# Mutating an antibody Fv against a Cellvibrio roadblock/LC7 protein

The starting design was an antibody Fv modelled against a roadblock/LC7 domain-containing protein from Cellvibrio.

Target sequence: MMIEKNDFVIEKSELKNIFSKIFSSCNSIYATLISTTDGHPLVKQSRVNLNESTLAAMTSSCIALGDRIATEVEQNGCELTLIQNTEGYLAIKRVSRKWVITVLADKNVNLGLLLTATKNAAKLLEEELLASIKN

Starting design: VH: EVQLVESGGGLVQPGGSLRLSCAASGFTFDSYNMHWVRQAPGKGLEWVASIDILLDDTYYADSVKGRFTISADTSKNTAYLQMNSLRAEDTAVYYCARLEMTPHGQYYYWGQGTLVTVSS VL: DIQMTQSPSSLSASVGDRVTITCRASQSVNDYLAWYQQKPGKAPKLLIYSTSNLKSGVPSRFSGSRSGTDFTLTISSLQPEDFATYYCQQYFYILLTFGQGTKVEIK

Predicted starting complex, target first:
């Protein structure tokens, strides 16, 4: 069974597997959101209710600002933003030109595990989205 | 306008089974959390079960875990609560609720409720 | 496990009075707090969502506010139709929880 939202097309079982790997990698991770780079929510898995539209729009703006900063300092483009907050962390990772994955964790997270889980999920997600196009 | 209509309530003996339905109309039954909440006579509101229809993820209160099963049929825009091994303390009005997303926030629509009475 | 502690359990007030109902969350629920009005034999009716946003059609005499984990429903000038039981509900966590209710009786 496919989850299809415009160009975002993925097998439900593979998406659930990617989410499962994220949550099983670190207990402090409590939410994930996949959205478009122009700020539209697509899918999520979360132990909390998210304002998905607001979060998607804000993460799009964050990536865009990161790109401007990267250009200003001649580092090309922004691939990942980590935001450390008083009560938690979020990692915002570009999957491709079209998509973004955002991973939320509480303040007790192992930061290396958060970043690794986010990068691995982005890689798997990109591979599955590419496979859906070819098939 | 979103409308939720519960049905299937009735009188049942302890140990019996009952299946509740929650029919949705006014919006497409896509991929949202659906919840069952109950209210015993003269008591407050108690969450019972939830389903993420898109991912088929289910969640239960400890008081009903192993006895109740939440499910959904997207082709019928209907959620279900299968209640087995019913007990007197399960007597309540059962409501279904659906989270609605708006640009300005999130809130729940509620059905009218269906009464379940578990009595010898 | 998150608990919602609502107070008072009941109150009596006159038409025109200012009524305040409080709800305390045992841990942060962000702004994901709703207030419901329930009349006997009826389903709960949403008054306020996201702490302070009035649902369409709800009179402006109802308002909601927050200080940390303490949430307040205020009725600025109580009307006869406001006789009801009021519940707070957190929906930050998927495992929904409700306050025990506050019964408002009009003298």
């Amino acid at each position: 069974m496919m989850i299809e939202k415009n160009d975002f097309v993925i097998e439900k079982s593979e998406l659930k597997n990617i989410f499962s790997k994220i949550f099983s990698s670190c207990n402090s991770i409590y939410a994930t959101l996949i959205s478009t780079t122009d700020g539209h929510p697509l899918v999520k898995q979360s132990r909390v209710n998210l304002n998905e539209s607001t979060l998607a729009a804000m993460t799009s703006s964050c990536i865009a600002l990161g790109d401007r900063i990267a250009t200003e300092v001649e580092q090309n483009g922004c691939e990942l933003t980590l935001i450390q907050n008083t009560e938690g962390y979020l990692a915002i990772k570009r999957v491709s030109r079209k998509w973004v994955i955002t991973v939320l964790a509480d303040k007790n997270v192992n930061l290396g595990l958060l970043l690794t889980a986010t990068k691995n999920a982005a890689k798997l997600l990109e591979e599955e989205l590419l496979a859906s196009i070819k098939n | 306008e979103v409308q939720l209509v519960e049905s299937g309530g009735g009188l049942v003996q302890p140990g019996g089974s009952l299946r509740l339905s929650c029919a949705a109309s006014g919006f497409t039954f896509d991929s949202y959390n659906m919840h069952w909440v109950r209210q015993a006579p003269g008591k407050g509101l108690e969450w019972v079960a939830s389903i993420d229809i898109l991912l088929d993820d289910t969640y239960y209160a400890d008081s009903v875990k192993g006895r109740f099963t939440i499910s959904a049929d997207t082709s019928k825009n209907t959620a279900y609560l299968q209640m087995n091994s019913l007990r007197a303390e399960d007597t309540a009005v059962y409501y279904c609720a659906r989270l609605e997303m708006t640009p300005h926030g999130q809130y729940y629509y509620w059905g009218q409720g269906t009464l379940v009475t578990v009595s010898s | 496990d998150i608990q919602m502690t609502q107070s008072p359990s009941s109150l009596s007030a006159s038409v025109g009075d200012r009524v305040t109902i409080t709800c305390r969350a045992s841990q942060s629920v962000n702004d994901y707090l709703a207030w419901y009005q329930q009349k006997p034999g009826k389903a709960p009716k949403l008054l306020i969502y996201s702490t302070s946003n009035l649902k369409s059609g709800v009179p402006s005499r109802f308002s909601g506010s927050r200080s940390g984990t303490d949430f307040t429903l205020t009725i600025s000038s109580l009307q006869p139709e406001d006789f009801a039981t009021y519940y707070c509900q957190q929906y930050f966590y998927i495992l929904l929880t409700f306050g025990q209710g506050t019964k408002v009786e009009i003298k």

Binder residues carry the prefix H: (heavy chain) or L: (light chain), target residues carry none, and numbering is sequential along each chain. All structures were predicted, and every outcome came from comparing computed interfaces rather than from measurement.

The Fv rested mainly on CDR-H2 and CDR-L3. H:L54 lay against I3 and V43, and H:L55 against F19 and Q45, while their backbones hydrogen-bonded to the helix residues K12 and K16, respectively. H:D57 formed a salt bridge with K16 and a hydrogen bond with Q45. CDR-L3, from L:Y91 to L:I94, followed the target's R47–N49 loop through backbone hydrogen bonds and packing, and L:Y32 of CDR-L1 leaned on N49. This Fv was the first working design, the best so far against which each trial was judged.

## Trial 1: L:F92→E

L:F92 rested on V48 and shared a backbone hydrogen bond with N49. Glutamate here was computed to be strongly unfavorable and was discarded. The variant could not be placed reliably, plausibly because a carboxylate is a poor partner for nonpolar V48.

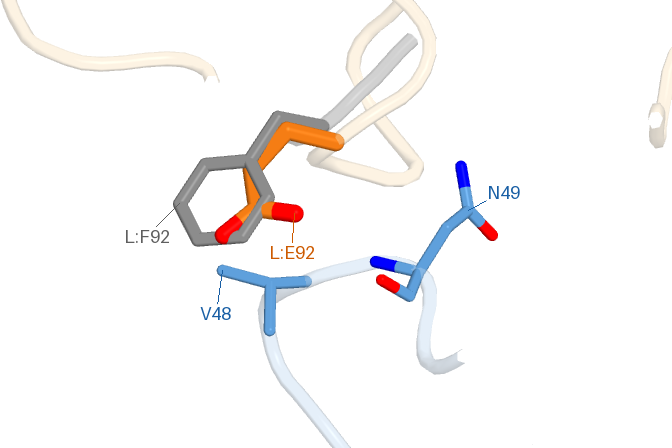
L:F92→E is overlaid on the earlier pose beside V48 and N49, with the old side chain gray, the new one orange and target residues blue. Throughout, dashed lines are the polar contacts of just the one model drawn; the text goes by what most predictions agree on, which may be fewer bonds.

## Trial 2: H:N33→Q/H:Y108→N

Both original residues only grazed N49. The pair underperformed badly in silico and was dropped. No dependable pose emerged, and such light contacts do not explain so large a loss.

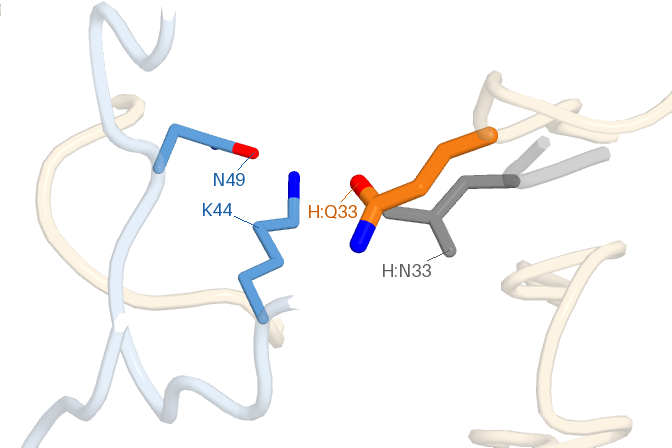
H:N33→Q is shown with K44 and N49.

## Trial 3: L:F92→L

Leucine replaced the ring on V48 while keeping the position hydrophobic. It was computed to be highly unfavorable, so phenylalanine stayed. The binding mode became uncertain, suggesting that the position needed an aromatic ring's size or flat shape.

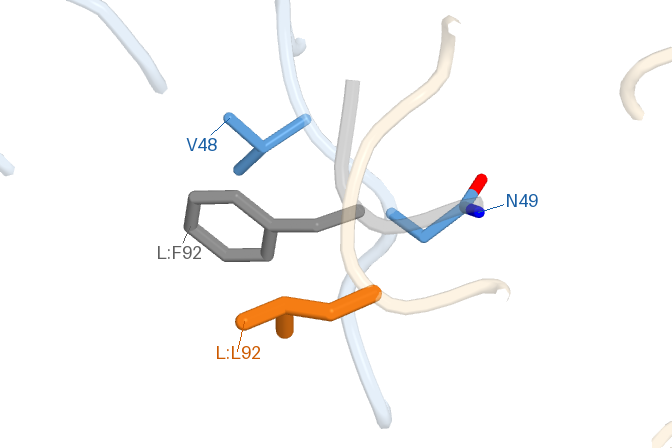
L:F92→L is shown with V48 and N49.

## Trial 4: H:M101→N

H:M101, in CDR-H3, brushed L50, N51 and E52. The asparagine variant outperformed the start in silico and became the working design. H:N101 made no persistent contact itself, but H:Q106 now lay against N51, so the shorter side chain may have let the loop settle differently.

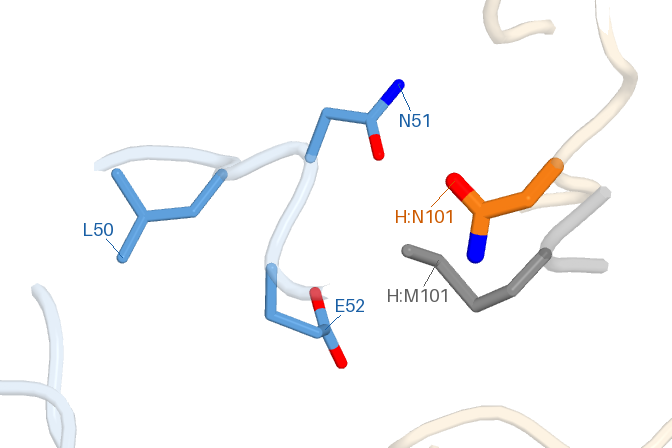
H:M101→N is shown with L50, N51 and E52.

## Trial 5: L:I94→V

L:I94 paired with the backbone of R47 and lay against R47, V48 and N49. Removing a methyl group was computed to be unfavorable, and isoleucine was retained. Valine held R47 and V48 but lost N49. Although H:L55 gained V43, H:L99 left N49 and H:Q106 left L50 and N51, hinting that the mutation loosened CDR-H3.

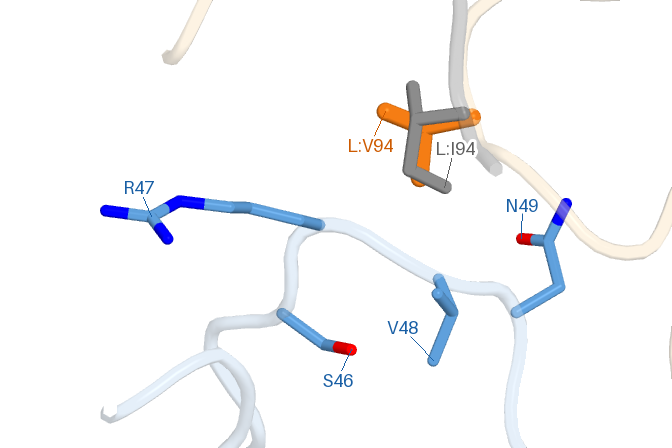
L:I94→V is shown with S46 through N49.

## Trial 6: H:Y32→G/L:Y93→M/L:I94→V

H:Y32, in CDR-H1, had no lasting target contact, L:Y93 rested on V48, and L:I94 spanned R47 to N49. The combination was computed to be favorable, and all three mutations were carried forward.

L:M93 lay against R47 and hydrogen-bonded through its backbone to N49. L:V94 kept the isoleucine's contacts, although H:Y108 lost a hydrogen bond to N49. Since valine alone had underperformed, its companions probably offset or altered its effect, but neither was tested separately.

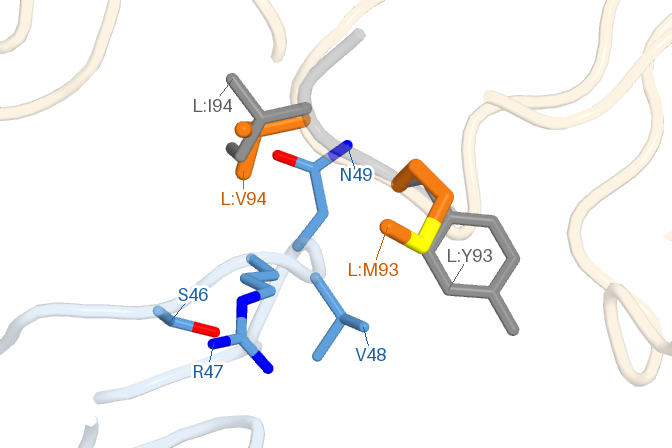
L:Y93→M/L:I94→V is shown with S46 through N49.

## Trial 7: H:L55→K/H:L99→F/L:V94→Y

H:L55 touched K16, F19 and Q45, H:L99 rested on N49, and L:V94 followed the target loop. This set fell far below the working design in silico and was abandoned, leaving no trustworthy pose. Lysine may have been repelled by K16, or the new rings may have crowded the loop.

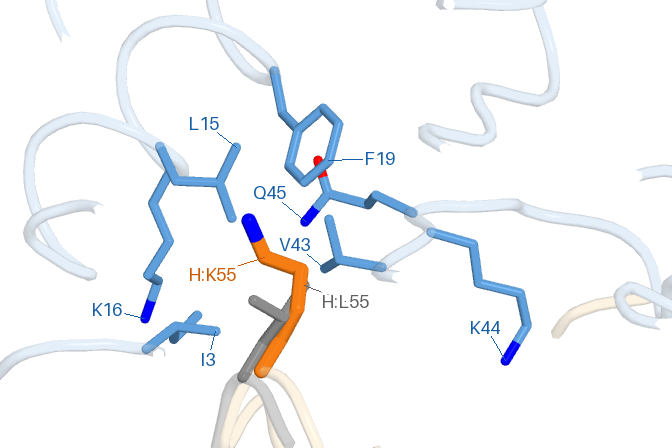
H:L55→K is overlaid on the earlier pose near K16, F19, V43 and Q45.

## Trial 8: L:Y32→A

By this stage L:Y32 only skimmed N49. Truncation to alanine was computed to be favorable and joined the working design. Alanine made no regular contact with the target, so the contacts leave the gain unexplained.

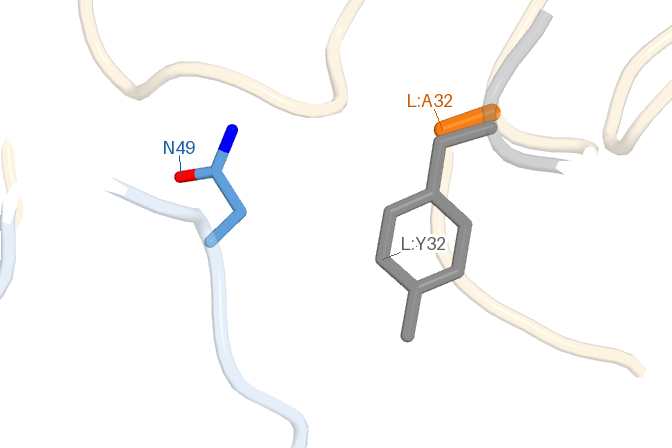
L:Y32→A is shown with N49.

## Trial 9: H:L99→T/H:N101→Q/H:Q106→V

Within CDR-H3, H:L99 lay on N49, H:N101 brushed L50 to E52, and H:Q106 hydrogen-bonded to the backbone of L50. The variant underperformed in silico and was set aside.

H:Q101 bonded to the backbones of L50 and E52 and rested on N51, which also gained a bond from the H:T102 backbone. However, H:T99 scarcely reached N49, and H:V106 lost L50. The new hydrogen bonds, which must compete with water, apparently did not repay those losses.

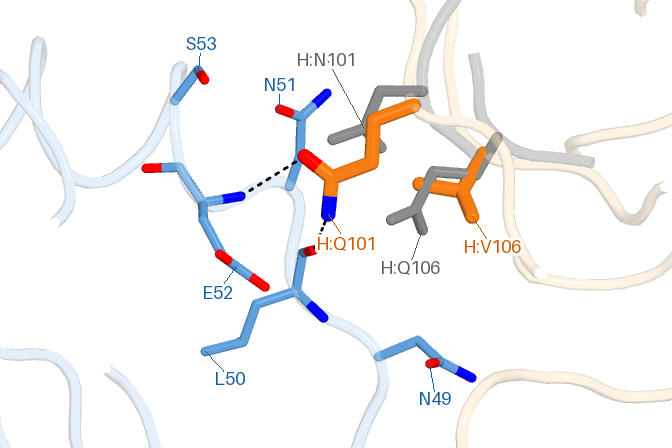
H:N101→Q/H:Q106→V is shown with N49 through S53.

## Trial 10: H:T28→N/L:L33→V/L:F92→Y

Of these residues, only L:F92 consistently engaged the target, at V48 and N49. The set was computed to be about neutral and was not adopted. Tyrosine reproduced the phenylalanine's contacts, consistent with the ring being what mattered, while the other positions remained unengaged.

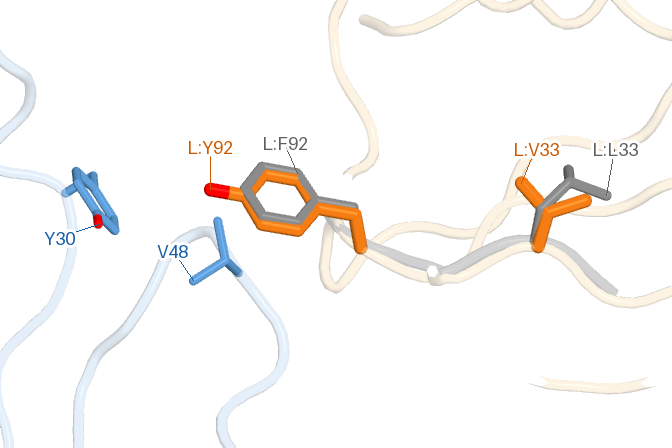
L:L33→V/L:F92→Y is shown with Y30 and V48.

## Trial 11: H:S31→D

H:S31, in CDR-H1, had no stable partner on the target. Aspartate performed about equally in silico, and serine was kept. A salt bridge to K5 appeared, but the cost of stripping water from the charges may have cancelled its benefit.

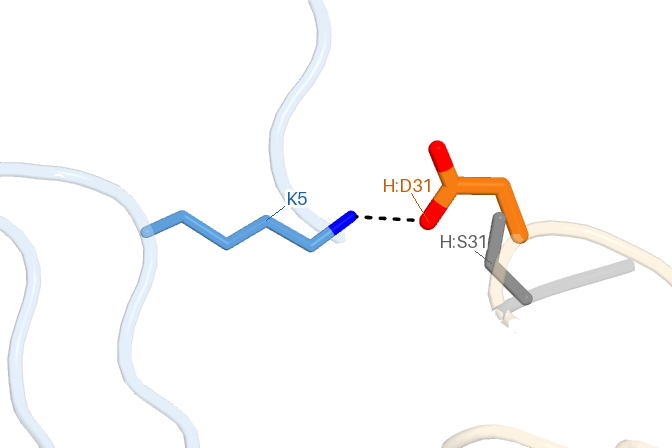
H:S31→D is shown with K5.

## Trial 12: L:F92→A

Alanine removed the ring that covered V48. The mutant underperformed by a wide margin in silico and was rejected. As with glutamate and leucine, no pose was reliable. All three could in principle make the backbone bond to N49, so the ring probably helped hold that backbone in place.

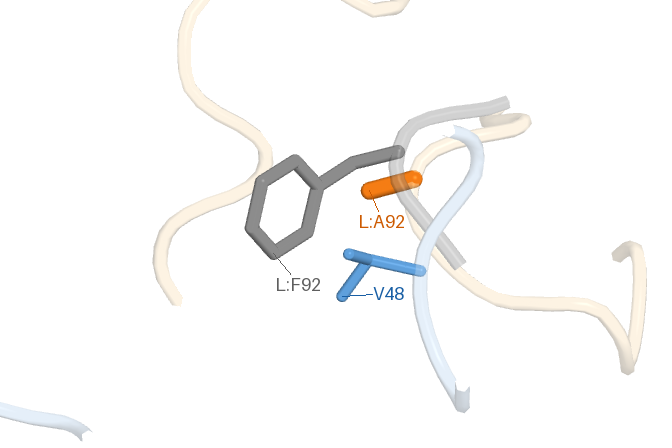
L:F92→A is overlaid on the earlier pose beside V48.

## Trial 13: L:Y91→T/L:F92→Y

Both original residues hydrogen-bonded to N49 through their backbones, and L:F92 also covered V48. The pair outperformed the working design in silico and replaced it. The contacts stayed the same and offer no explanation. Tyrosine's presence in the neutral trial 10 points tentatively to threonine, but neither mutation was isolated.

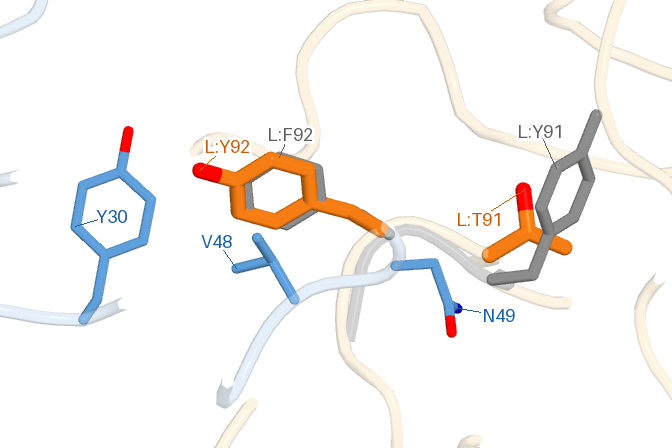
L:Y91→T/L:F92→Y is shown with Y30, V48 and N49.

## Trial 14: H:L54→V/H:L55→V/H:D56→N

H:L54 lay on V43 and H:L55 on F19, V43 and Q45, with their backbones bonded to K12 and K16, which H:D56 grazed. These mutations were computed to be unfavorable and were not kept.

H:V54 still touched V43, and H:V55 met L15, K16 and F19, but the backbone bonds disappeared. Shorter, β-branched side chains may have repositioned the loop, and losing a negative charge near the lysines may have added to the cost.

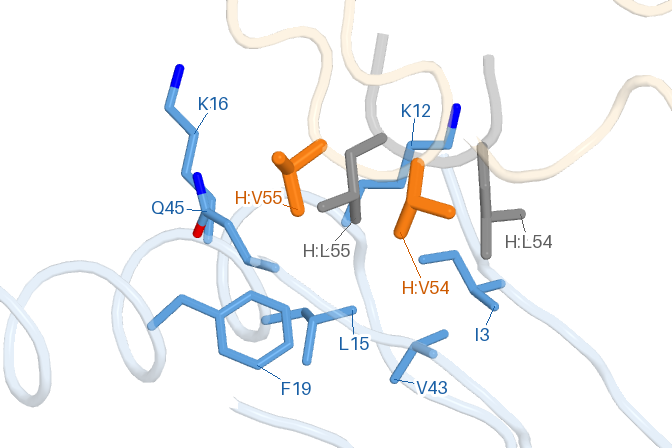
H:L54→V/H:L55→V is shown with K12, L15, K16, F19, V43 and Q45.

## Trial 15: H:N101→S

H:N101 now rested against N51. Serine made little difference in silico, so asparagine remained. H:S101 only brushed L50 and N51, but a new bond from the H:T102 backbone to N51 may have compensated.

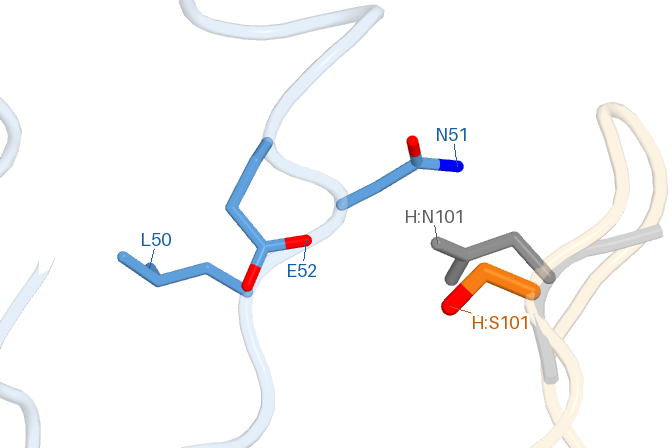
H:N101→S is shown with L50, N51 and E52.

## Trial 16: H:L55→I/H:L99→V/H:Y108→K

H:L55 lay against F19, V43 and Q45, while H:L99 rested on N49 and H:Y108 hydrogen-bonded to it. The combination was computed to be strongly unfavorable and was discarded.

H:I55 kept only its backbone bond to K16, and the other new residues disengaged. The H:D57 salt bridge to K16 was lost, as was packing of H:N101 on N51 and L:V94 on N49. New salt bridges from H:D52 to K44 and H:D56 to K12 seemingly could not offset such widespread loosening.

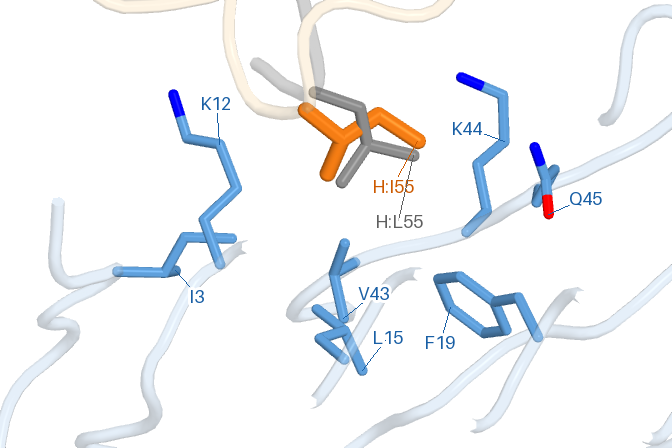
H:L55→I is shown with K12, F19, V43, K44 and Q45.

## The final design

The best design came from trial 13 and far outperformed the start in silico. It carried H:Y32→G/H:M101→N/L:Y32→A/L:Y91→T/L:F92→Y/L:Y93→M/L:I94→V, and its interface was predicted with confidence.

Final design: VH: EVQLVESGGGLVQPGGSLRLSCAASGFTFDSGNMHWVRQAPGKGLEWVASIDILLDDTYYADSVKGRFTISADTSKNTAYLQMNSLRAEDTAVYYCARLENTPHGQYYYWGQGTLVTVSS VL: DIQMTQSPSSLSASVGDRVTITCRASQSVNDALAWYQQKPGKAPKLLIYSTSNLKSGVPSRFSGSRSGTDFTLTISSLQPEDFATYYCQQTYMVLLTFGQGTKVEIK

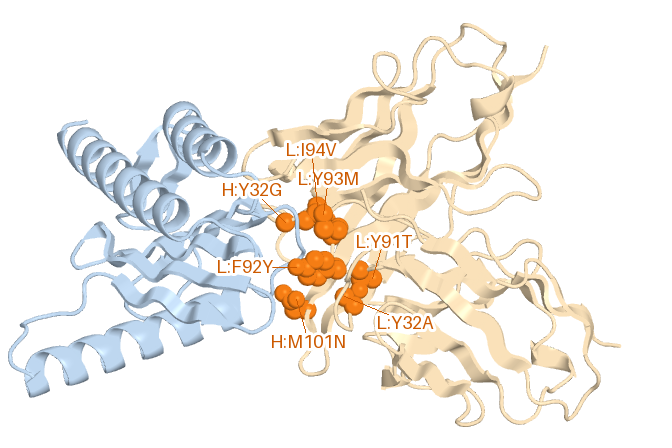
The final complex is shown with the target pale blue, the binder pale orange and side chains that differ from the start as orange spheres.

## What this target wants from a binder

The predictions favored a CDR-L3 whose backbone hydrogen-bonded to R47 and N49. The clearest side-chain requirement was phenylalanine or tyrosine at L:92, against V48. Methionine at L:93 and valine at L:94 served as part of a combination, though valine alone did not, and alanine was preferred to tyrosine at L:32.

In CDR-H2, the predictions favored leucines at H:54 and H:55 over the V43 and F19 patch, backbone bonds to K12 and K16, and H:D57 paired with K16. In CDR-H3, they favored a small polar residue at H:101, with H:L99 and H:Y108 around N49 and H:Q106 bonded to the L50 backbone. Apart from H:101, these heavy-chain preferences rested on contacts or grouped mutations and were less certain.

The predictions argued against removing the ring at L:92 and, more tentatively, against lysine or β-branched residues at H:55 or added bulk at H:99 and L:94. Extra salt bridges and hydrogen bonds did not ensure a computed gain, especially when established packing was lost along the way.